Target, the 16S rRNA (guanine(966)-N(2))-methyltransferase RsmD from Verrucomicrobiota: MRIIAGSAGGVPLRVPSHDVRPTMDMVREAAFSALGELIVDARVLDLFAGSGAYGIEALSRGAAEAVFVDNHLKSIETIRLNLSKTKLSGTVIRQDVFRFLRDHGEAFHIVFADPPYAKETGARDYVGELLSNERLPALVQPGGLFVLESVATAKIQPSTYWKVTRAKRYGTTELLFLYPELRLPRKNHPLGEAIRQPPGSRQTGSPGTWGGSA

Starting design, a 69-residue minibinder: MEKLIEVTFDSEFEFWLVLREAMRGDPDASKLRLAKKYPDGSFILTWKDLLFDVRKEGGKVVVTLWRKQ

The two are predicted to dock like this:
């Protein structure tokens, strides 16, 4: 496993000893080829980060920031080692991904996830949990993407939160590109009105004590 | 810079929901950029001629919106 392109191109990465299915370089190359210039100056989130390959590749290709989330100590140690080897910096968080999603409010241009996949009937369905998570769509900022690696034979149920904009298969692996489709209930929030206000417009006399005044 | 508004959110998550809805359908939405991040988790975003100063205060988030002249 190695970084493919950018400032750390060709640098080999260590894989954590518990990772039985490390992401193939080919799948990662396809992901970044599809993302193109969206990576430049992006803030990225690497969920179930493992070796950190997605987040580190993003940084090597010019991402401004990467946050890595993994619950396993060996993954955390490996991500930090790989960041040092590549001479790149990122935020490394040891936390359960779904707890992170509940507690974290900062959004990202691109979210990567390569969760453990179900090996047998009754095993935990991390992909299903991600796709039904009500907070994850808000962590993908406007114009951003969610890039999900899944088992190619998995039956991905339609979600009210996500539109699949692109899907690519690589042997037993499928790479999904998802855009947030959720249209949240909308009030005329004062911030939204100000954002849409044309230059030279002026509110005078009566500042909005909109329905949410605290 | 001209200050357009200052608002308080109960959480950063609510700020991102409002921002996402405000930018819905804008072809330049993907050009929103993090310009600066502070140790306390506060940050500054830029988009077009707008600057969002997002400050963490007492478990809440205070957002000040500015426009470049």
């Amino acid at each position: 496993m190695r970084i493919i392109a950018g400032s750390a191109g060709g640098v080999p990465l260590r894989v954590p000893s518990h990772d039985v299915r490390p992401t193939m370089d080919m799948v990662r190359e396809a992901a970044f080829s599809a993302l193109g210039e969206l990576i430049v100056d992006a803030r990225v989130l690497d969920l179930f980060a493992g070796s950190g390959a997605y987040g580190i590749e993003a940084l090597s290709r010019g991402a401004a920031e990467a946050v890595f989330v993994d619950n396993h100590l060996k993954s955390i140690e490996t991500i930090r080692l790989n960041l040092s080897k590549t001479k790149l910096s990122g935020t490394v968080i040891r936390q359960d991904v779904f707890r992170f999603l509940r507690d974290h409010g900062e959004a990202f241009h691109i979210v990567f996830a390569d969760p453990p996949y179900a090996k047998e009937t009754g095993a935990r369905d991390y992909v299903g949990e991600l796709l039904s998570n009500e907070r994850l769509p808000a962590l993908v900022q406007p114009g951003g993407l969610f890039v999900l690696e899944s088992v190619a034979t998995a039956k991905i149920q339609p979600s009210t939160y996500w539109k699949v904009t692109r899907a690519k298969r690589y042997g037993t692996t499928e790479l999904l590109f998802l855009y947030p489709e959720l249209r949240l209930p909308r009030k005329n929030h004062p911030l939204g009105e100000a954002i849409r206000q044309p230059p030279g417009s002026r509110q005078t006399g009566s500042p909005g004590t909109w329905g949410g005044s605290a | 810079m001209e200050k357009l508004i200052e608002v308080t959110f109960d959480s950063e998550f609510e700020f991102w929901l409002v921002l996402r809805e405000a930018m819905r359908g804008d072809p330049d939405a993907s050009k929103l950029r993090l310009a600066k991040k502070y140790p306390d988790g506060s940050f500054i975003l830029t988009w077009k001629d707008l600057l969002f100063d997002v400050r963490k205060e007492g478990g809440k988030v205070v957002v000040t919106l500015w426009r470049k002249q």

The site lay toward the target's C-terminal end. The binder's first helix crossed a surface that included target Ala107, Arg135, Pro137 and Pro142, while its strands met the target segment from His189 to Pro199. Every structure and outcome here was computed, and none rests on a binding measurement.

Trial 1 combined W16I and L19P, and the pair was expected to hurt. Binder Trp16 had rested on target Ala107, while Leu19 only grazed target Pro142 and Ile195. The variant could not be placed reliably. Isoleucine offers less surface than tryptophan and proline disrupts helical hydrogen bonding, so either could have been responsible.

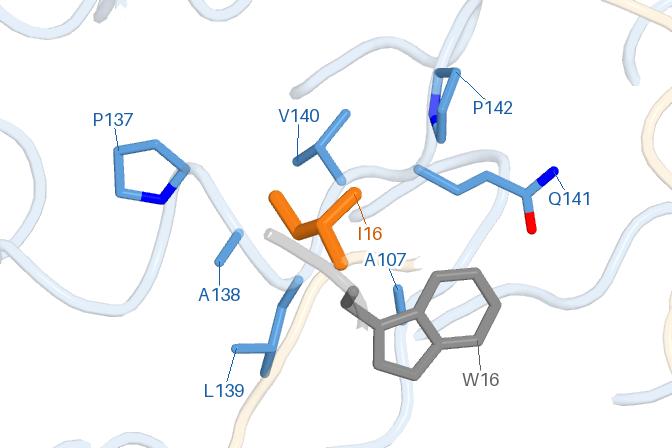
W16I laid onto the earlier pose near target Ala107, Ala138 and Pro142, with the old side chain gray, the new one orange and target residues blue. Here and below, any dashes link polar atoms that lie close in one sampled model; the text follows the consensus of the predictions, so the two can differ.

In trial 2, F15Y, S30T, L32Q and R33E together were expected to hurt, and left the binding mode uncertain. Binder Phe15 had lain against target Leu191, and Ser30 made only glancing contacts. The backbone of binder Leu32 had hydrogen-bonded to target Gln141, and binder Arg33 to target His109. Reversing the charge at 33 or adding a hydroxyl beside a leucine could each be costly, but neither was tested alone.

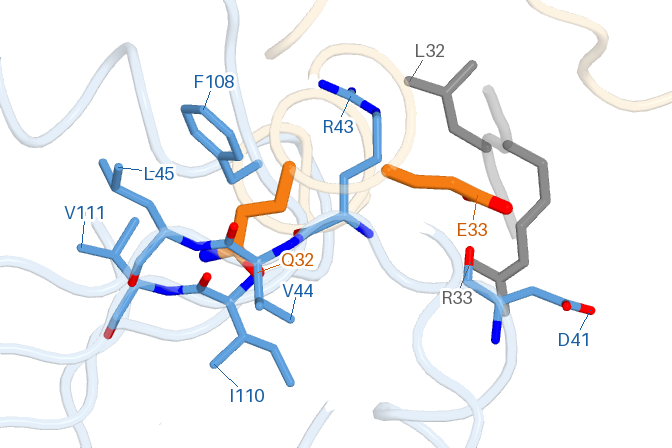
L32Q and R33E laid onto the earlier pose, with target Asp41, Arg43 and Phe108.

A22M with K37R, trial 3, was expected to hurt and gave no dependable pose. Binder Ala22 had sat just within reach of target Gly192, Ile195 and Arg196, and Lys37 had formed a salt bridge with target Glu106. Since arginine keeps the charge, crowding by methionine seemed a plausible but unproven cause.

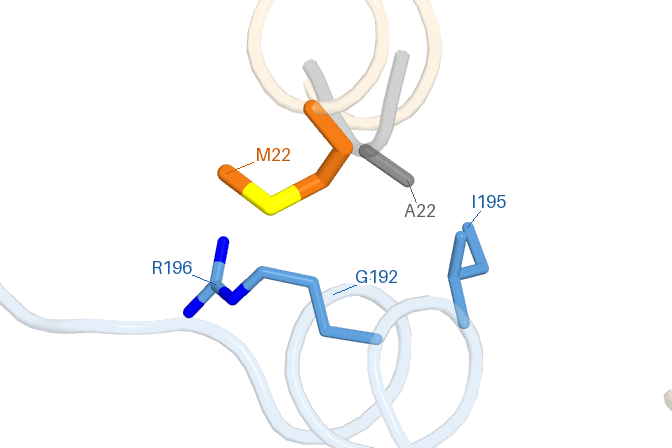
A22M beside target Gly192, Ile195 and Arg196.

Trial 4 made the single substitution E21L, which was expected to hurt. Binder Glu21 had no persistent partner on the target, yet with leucine the complex was no longer modelled with confidence. The contacts did not explain this.

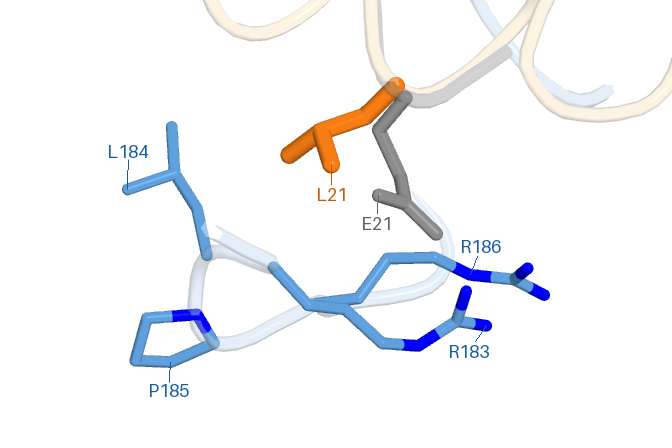
E21L laid onto the earlier pose near target Arg183, Leu184 and Arg186.

F13W, in trial 5, was expected to make little difference. Binder Phe13 had leaned on target Arg135, whereas tryptophan lay against target Ala138 and Leu182. Binder Leu19 also settled onto target Pro142, and binder Glu21 onto target Lys187. The larger ring seemed to trade one resting place for another, and the starting sequence remained the working design.

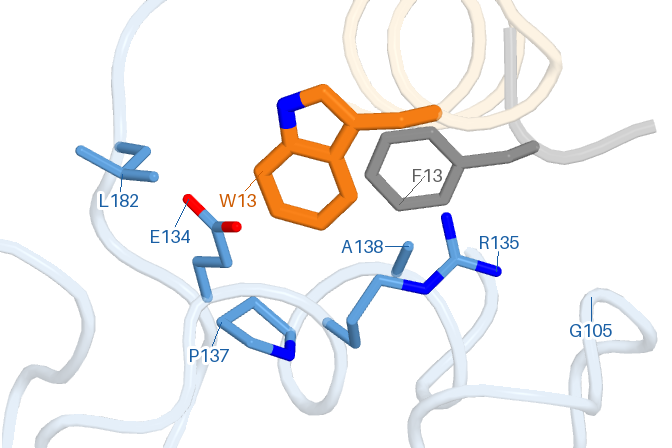
F13W among target Arg135, Pro137, Ala138 and Leu182.

Trial 6 brought together W16V, L17R, V18Y and R24W, a set expected to hurt. Binder Trp16 had contacted target Ala107, and binder Val18 had fitted against target His189 and Leu191, while binder Leu17 and Arg24 had little or no contact. No convincing arrangement emerged. As in trial 1, Trp16 had been made smaller, but again in company with other changes.

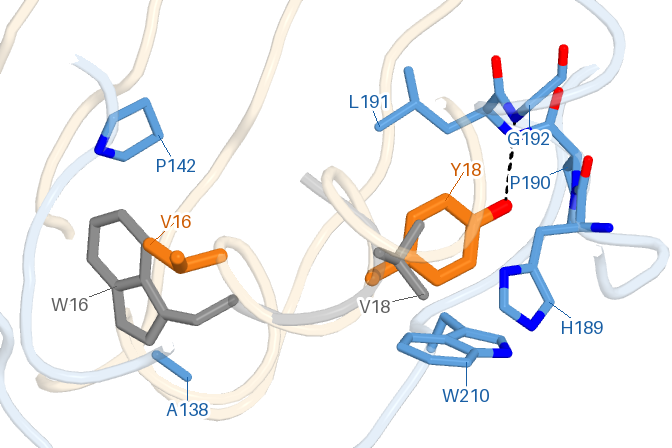
W16V and V18Y with target Ala138, Pro142, His189 and Leu191.

In trial 7, L34W alone was expected to help. Binder Leu34, on the second strand, had scarcely reached target Arg43 and Glu106. Tryptophan packed against Arg43 and hydrogen-bonded to target Gln141. An indole offers a broad face for an arginine and an NH for a polar partner, which probably outweighed binder Lys37 now lying near the like charge of Arg43. This became the working design.

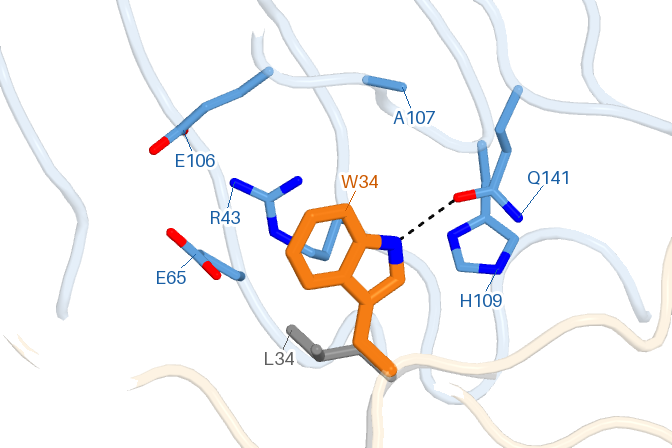
L34W with target Arg43, Glu106 and Gln141.

Trial 8 added V7L, R20Q, E21D and M23L, which as a group were expected to help. Binder Leu7 touched target Pro190 and Leu191, where valine had touched His189 and Leu191. Binder Gln20 kept the arginine's hydrogen bonds to the backbone of target Pro137 and Val140 and its packing on Pro180, though not on Leu182. Binder Asp21 rested on target Leu184, whereas the glutamate had only brushed the target, and binder Leu23 reached target Ile195 as well as Pro142. Binder Val63 and Leu65 lost touch with target Leu191. No one substitution could be credited, and all four were carried forward.

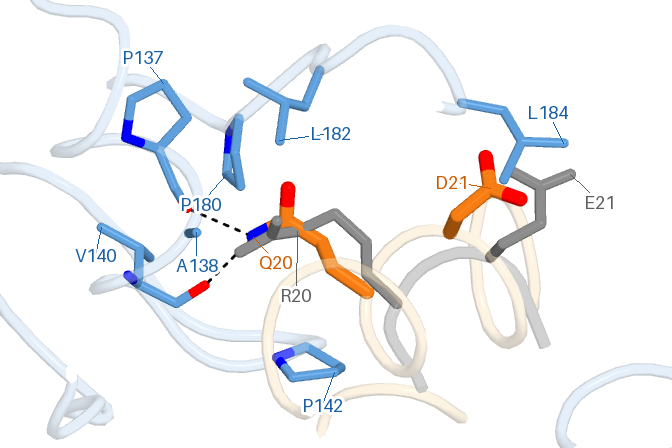
R20Q and E21D with target Pro137, Val140, Pro180 and Leu184.

The substitutions of trial 9, W34E and R67S, were expected to hurt. Glutamate gave up binder Trp34's contacts with target Arg43 and Gln141 and put a negative charge near target Glu65 and Glu106. Serine lost binder Arg67's hydrogen bond to the backbone of target Gln197 and its packing on Pro199. Gains elsewhere, including a bond from binder Arg33 to target His109, apparently did not compensate.

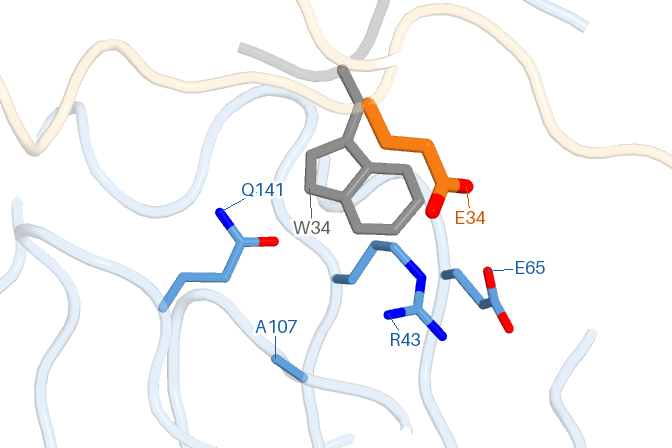
W34E near target Arg43, Glu65 and Gln141.

Q20M by itself, trial 10, was expected to hurt badly. Binder Gln20 had bonded to the backbone of target Pro137 and Val140, and with methionine there was no trustworthy pose. Arginine and glutamine can both donate hydrogen bonds to backbone carbonyls, but methionine cannot, which suggested that this position needed a donor more than a charge or bulk.

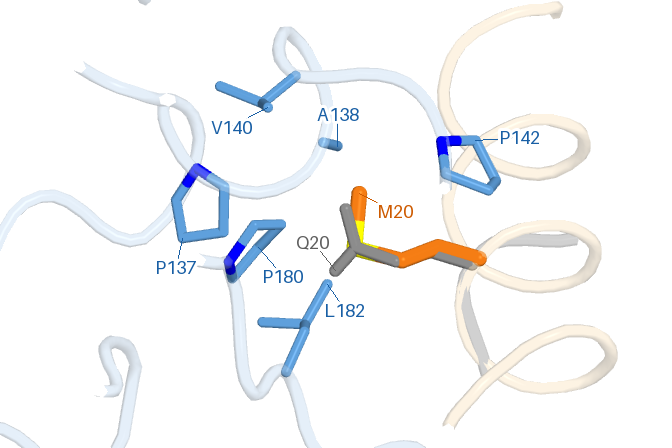
Q20M beside target Pro137, Val140 and Pro180.

Trial 11 paired L4F with L65K and was expected to hurt severely, with the binder's placement unresolved. Binder Leu4 had only skimmed target Ala194 and Gln197, but binder Leu65 had sat against target Ala194 and Ile195. A charge in that nonpolar patch was a likely problem, although the phenylalanine could not be excluded.

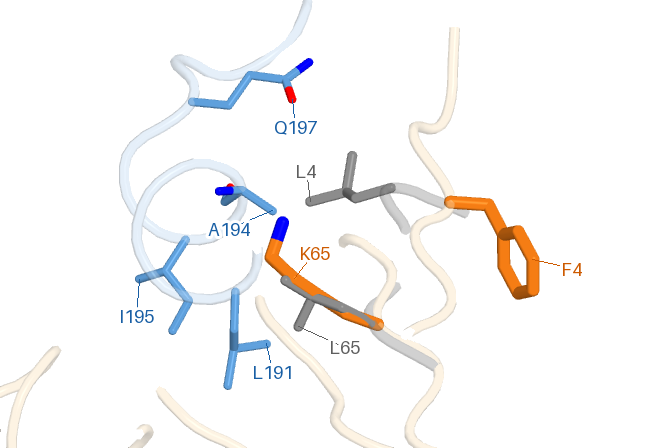
L4F and L65K laid onto the earlier pose near target Leu191, Ala194 and Ile195.

In trial 12 came L7W and S30R, together expected to help. Binder Leu7 had contacted target Pro190 and Leu191. Tryptophan hydrogen-bonded to target His189 and spread over His189, Pro190, Trp210 and Gly212, while binder Leu65 regained target Leu191. Binder Arg30 touched target Gly143, as serine had. The contacts pointed toward the tryptophan without isolating it, and both substitutions entered the working design.

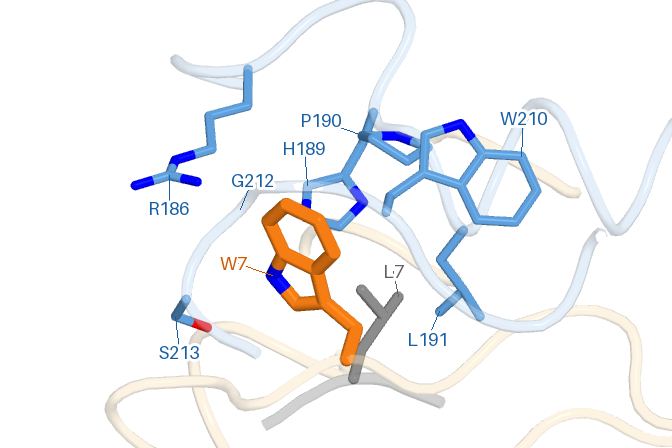
L7W with target His189, Pro190, Trp210 and Gly212.

L4F, E14K, L17A and R24P made up trial 13, and were expected to hurt a great deal. Binder Leu4 and Glu14 had little or no contact. By now, however, binder Leu17 lay on target Ala138 and Leu182, and binder Arg24 bonded to the backbone of target Leu182. The variant found no credible pose. Alanine would shorten the first side chain's reach and proline has no donor for that bond, though L4F had also been present in trial 11.

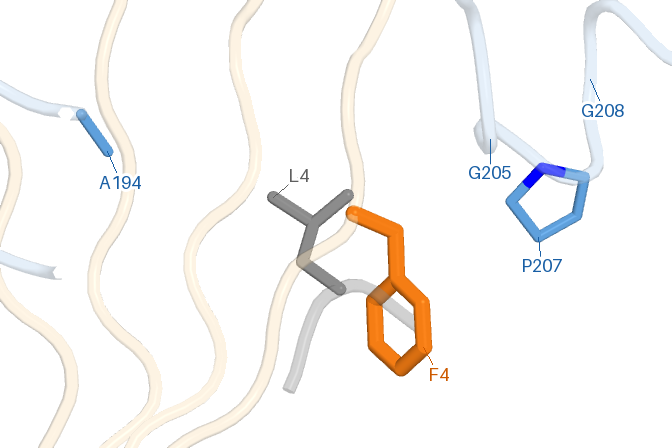
L4F with target Ala194, Gly205 and Pro207.

Trial 14 applied F13W to the current working design, where it was expected to help. Binder Phe13 had packed against target Arg135 and Ala138. Tryptophan kept both and added a hydrogen bond to the Arg135 backbone. Binder Trp16 also gained contact with target Ala138, and binder Arg24 with target Leu182. The same substitution had been neutral in trial 5, so the intervening changes had presumably positioned the ring to use its NH. It was kept.

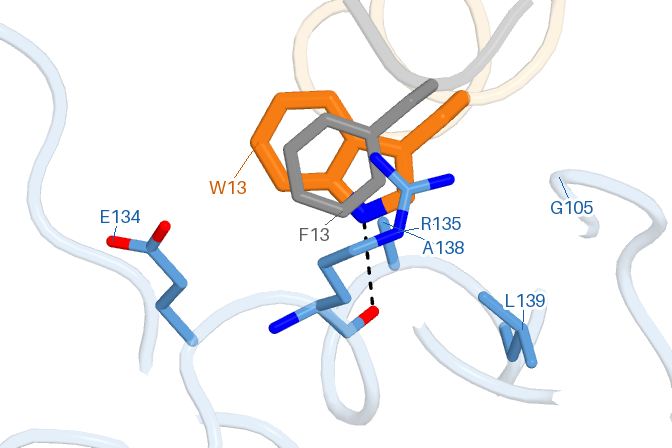
F13W beside target Glu134, Arg135 and Ala138.

For trial 15, W7H, D21E, R30P and W34L were introduced, and the combination was expected to hurt substantially. Binder His7 kept the hydrogen bond to target His189 but lost Pro190. Binder Leu34 still touched target Arg43 but could not bond to Gln141. Binder Glu21 left target Leu184, while binder Pro30 kept target Leu38 and added Gly143. Binder Trp13 also lost its backbone hydrogen bond. Despite a few new contacts elsewhere, several interactions had gone at once, so no single cause could be assigned.

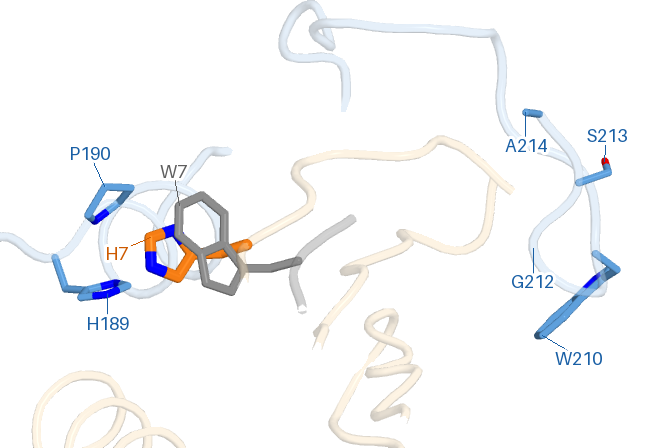
W7H with target His189, Pro190 and Trp210.

The best design overall was that of trial 14, carrying V7W, F13W, R20Q, E21D, M23L, S30R and L34W. It was predicted to be far better than the start, with a confidently modelled interface.

Final design: MEKLIEWTFDSEWEFWLVLQDALRGDPDARKLRWAKKYPDGSFILTWKDLLFDVRKEGGKVVVTLWRKQ

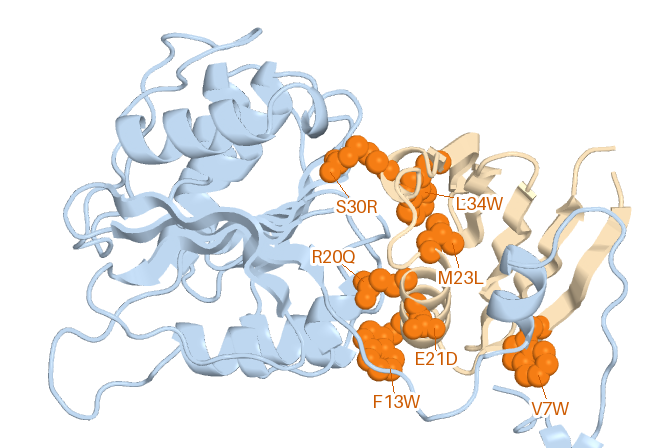
The whole final complex, with the target pale blue, the binder pale orange and the side chains that differ from the start as orange spheres.

The predictions favored large rings that both packed and hydrogen-bonded. Binder Trp34 did this at target Arg43 and Gln141, and Trp13 at target Arg135, though only in the later background. Each was supported by a single substitution. Trp7 behaved similarly at target His189 and Pro190, but was never tested alone. Binder position 20 favored a donor, glutamine or arginine, for the backbone of target Pro137 and Val140.

Around these, the models favored nonpolar side chains. Binder Ile5, Phe9, Phe15, Val18, Leu50, Phe52, Val63 and Leu65 covered the patch around target Leu191, Ala194 and Ile195. Binder Trp16, Leu17, Leu19 and Leu23 lined the surface around target Ala138 and Pro142. At the edges, binder Arg24 and Arg67 bonded to the target backbone, and binder Lys37 paired with target Glu65.

The clearest substitutions to avoid were methionine at binder position 20 and leucine at 21, where the better designs kept an acid. With less certainty, because they came in combinations, the predictions also disfavored shrinking Trp7 or Trp16, an acid at 34, a charge at 65, shortening Arg67 and proline within the first helix.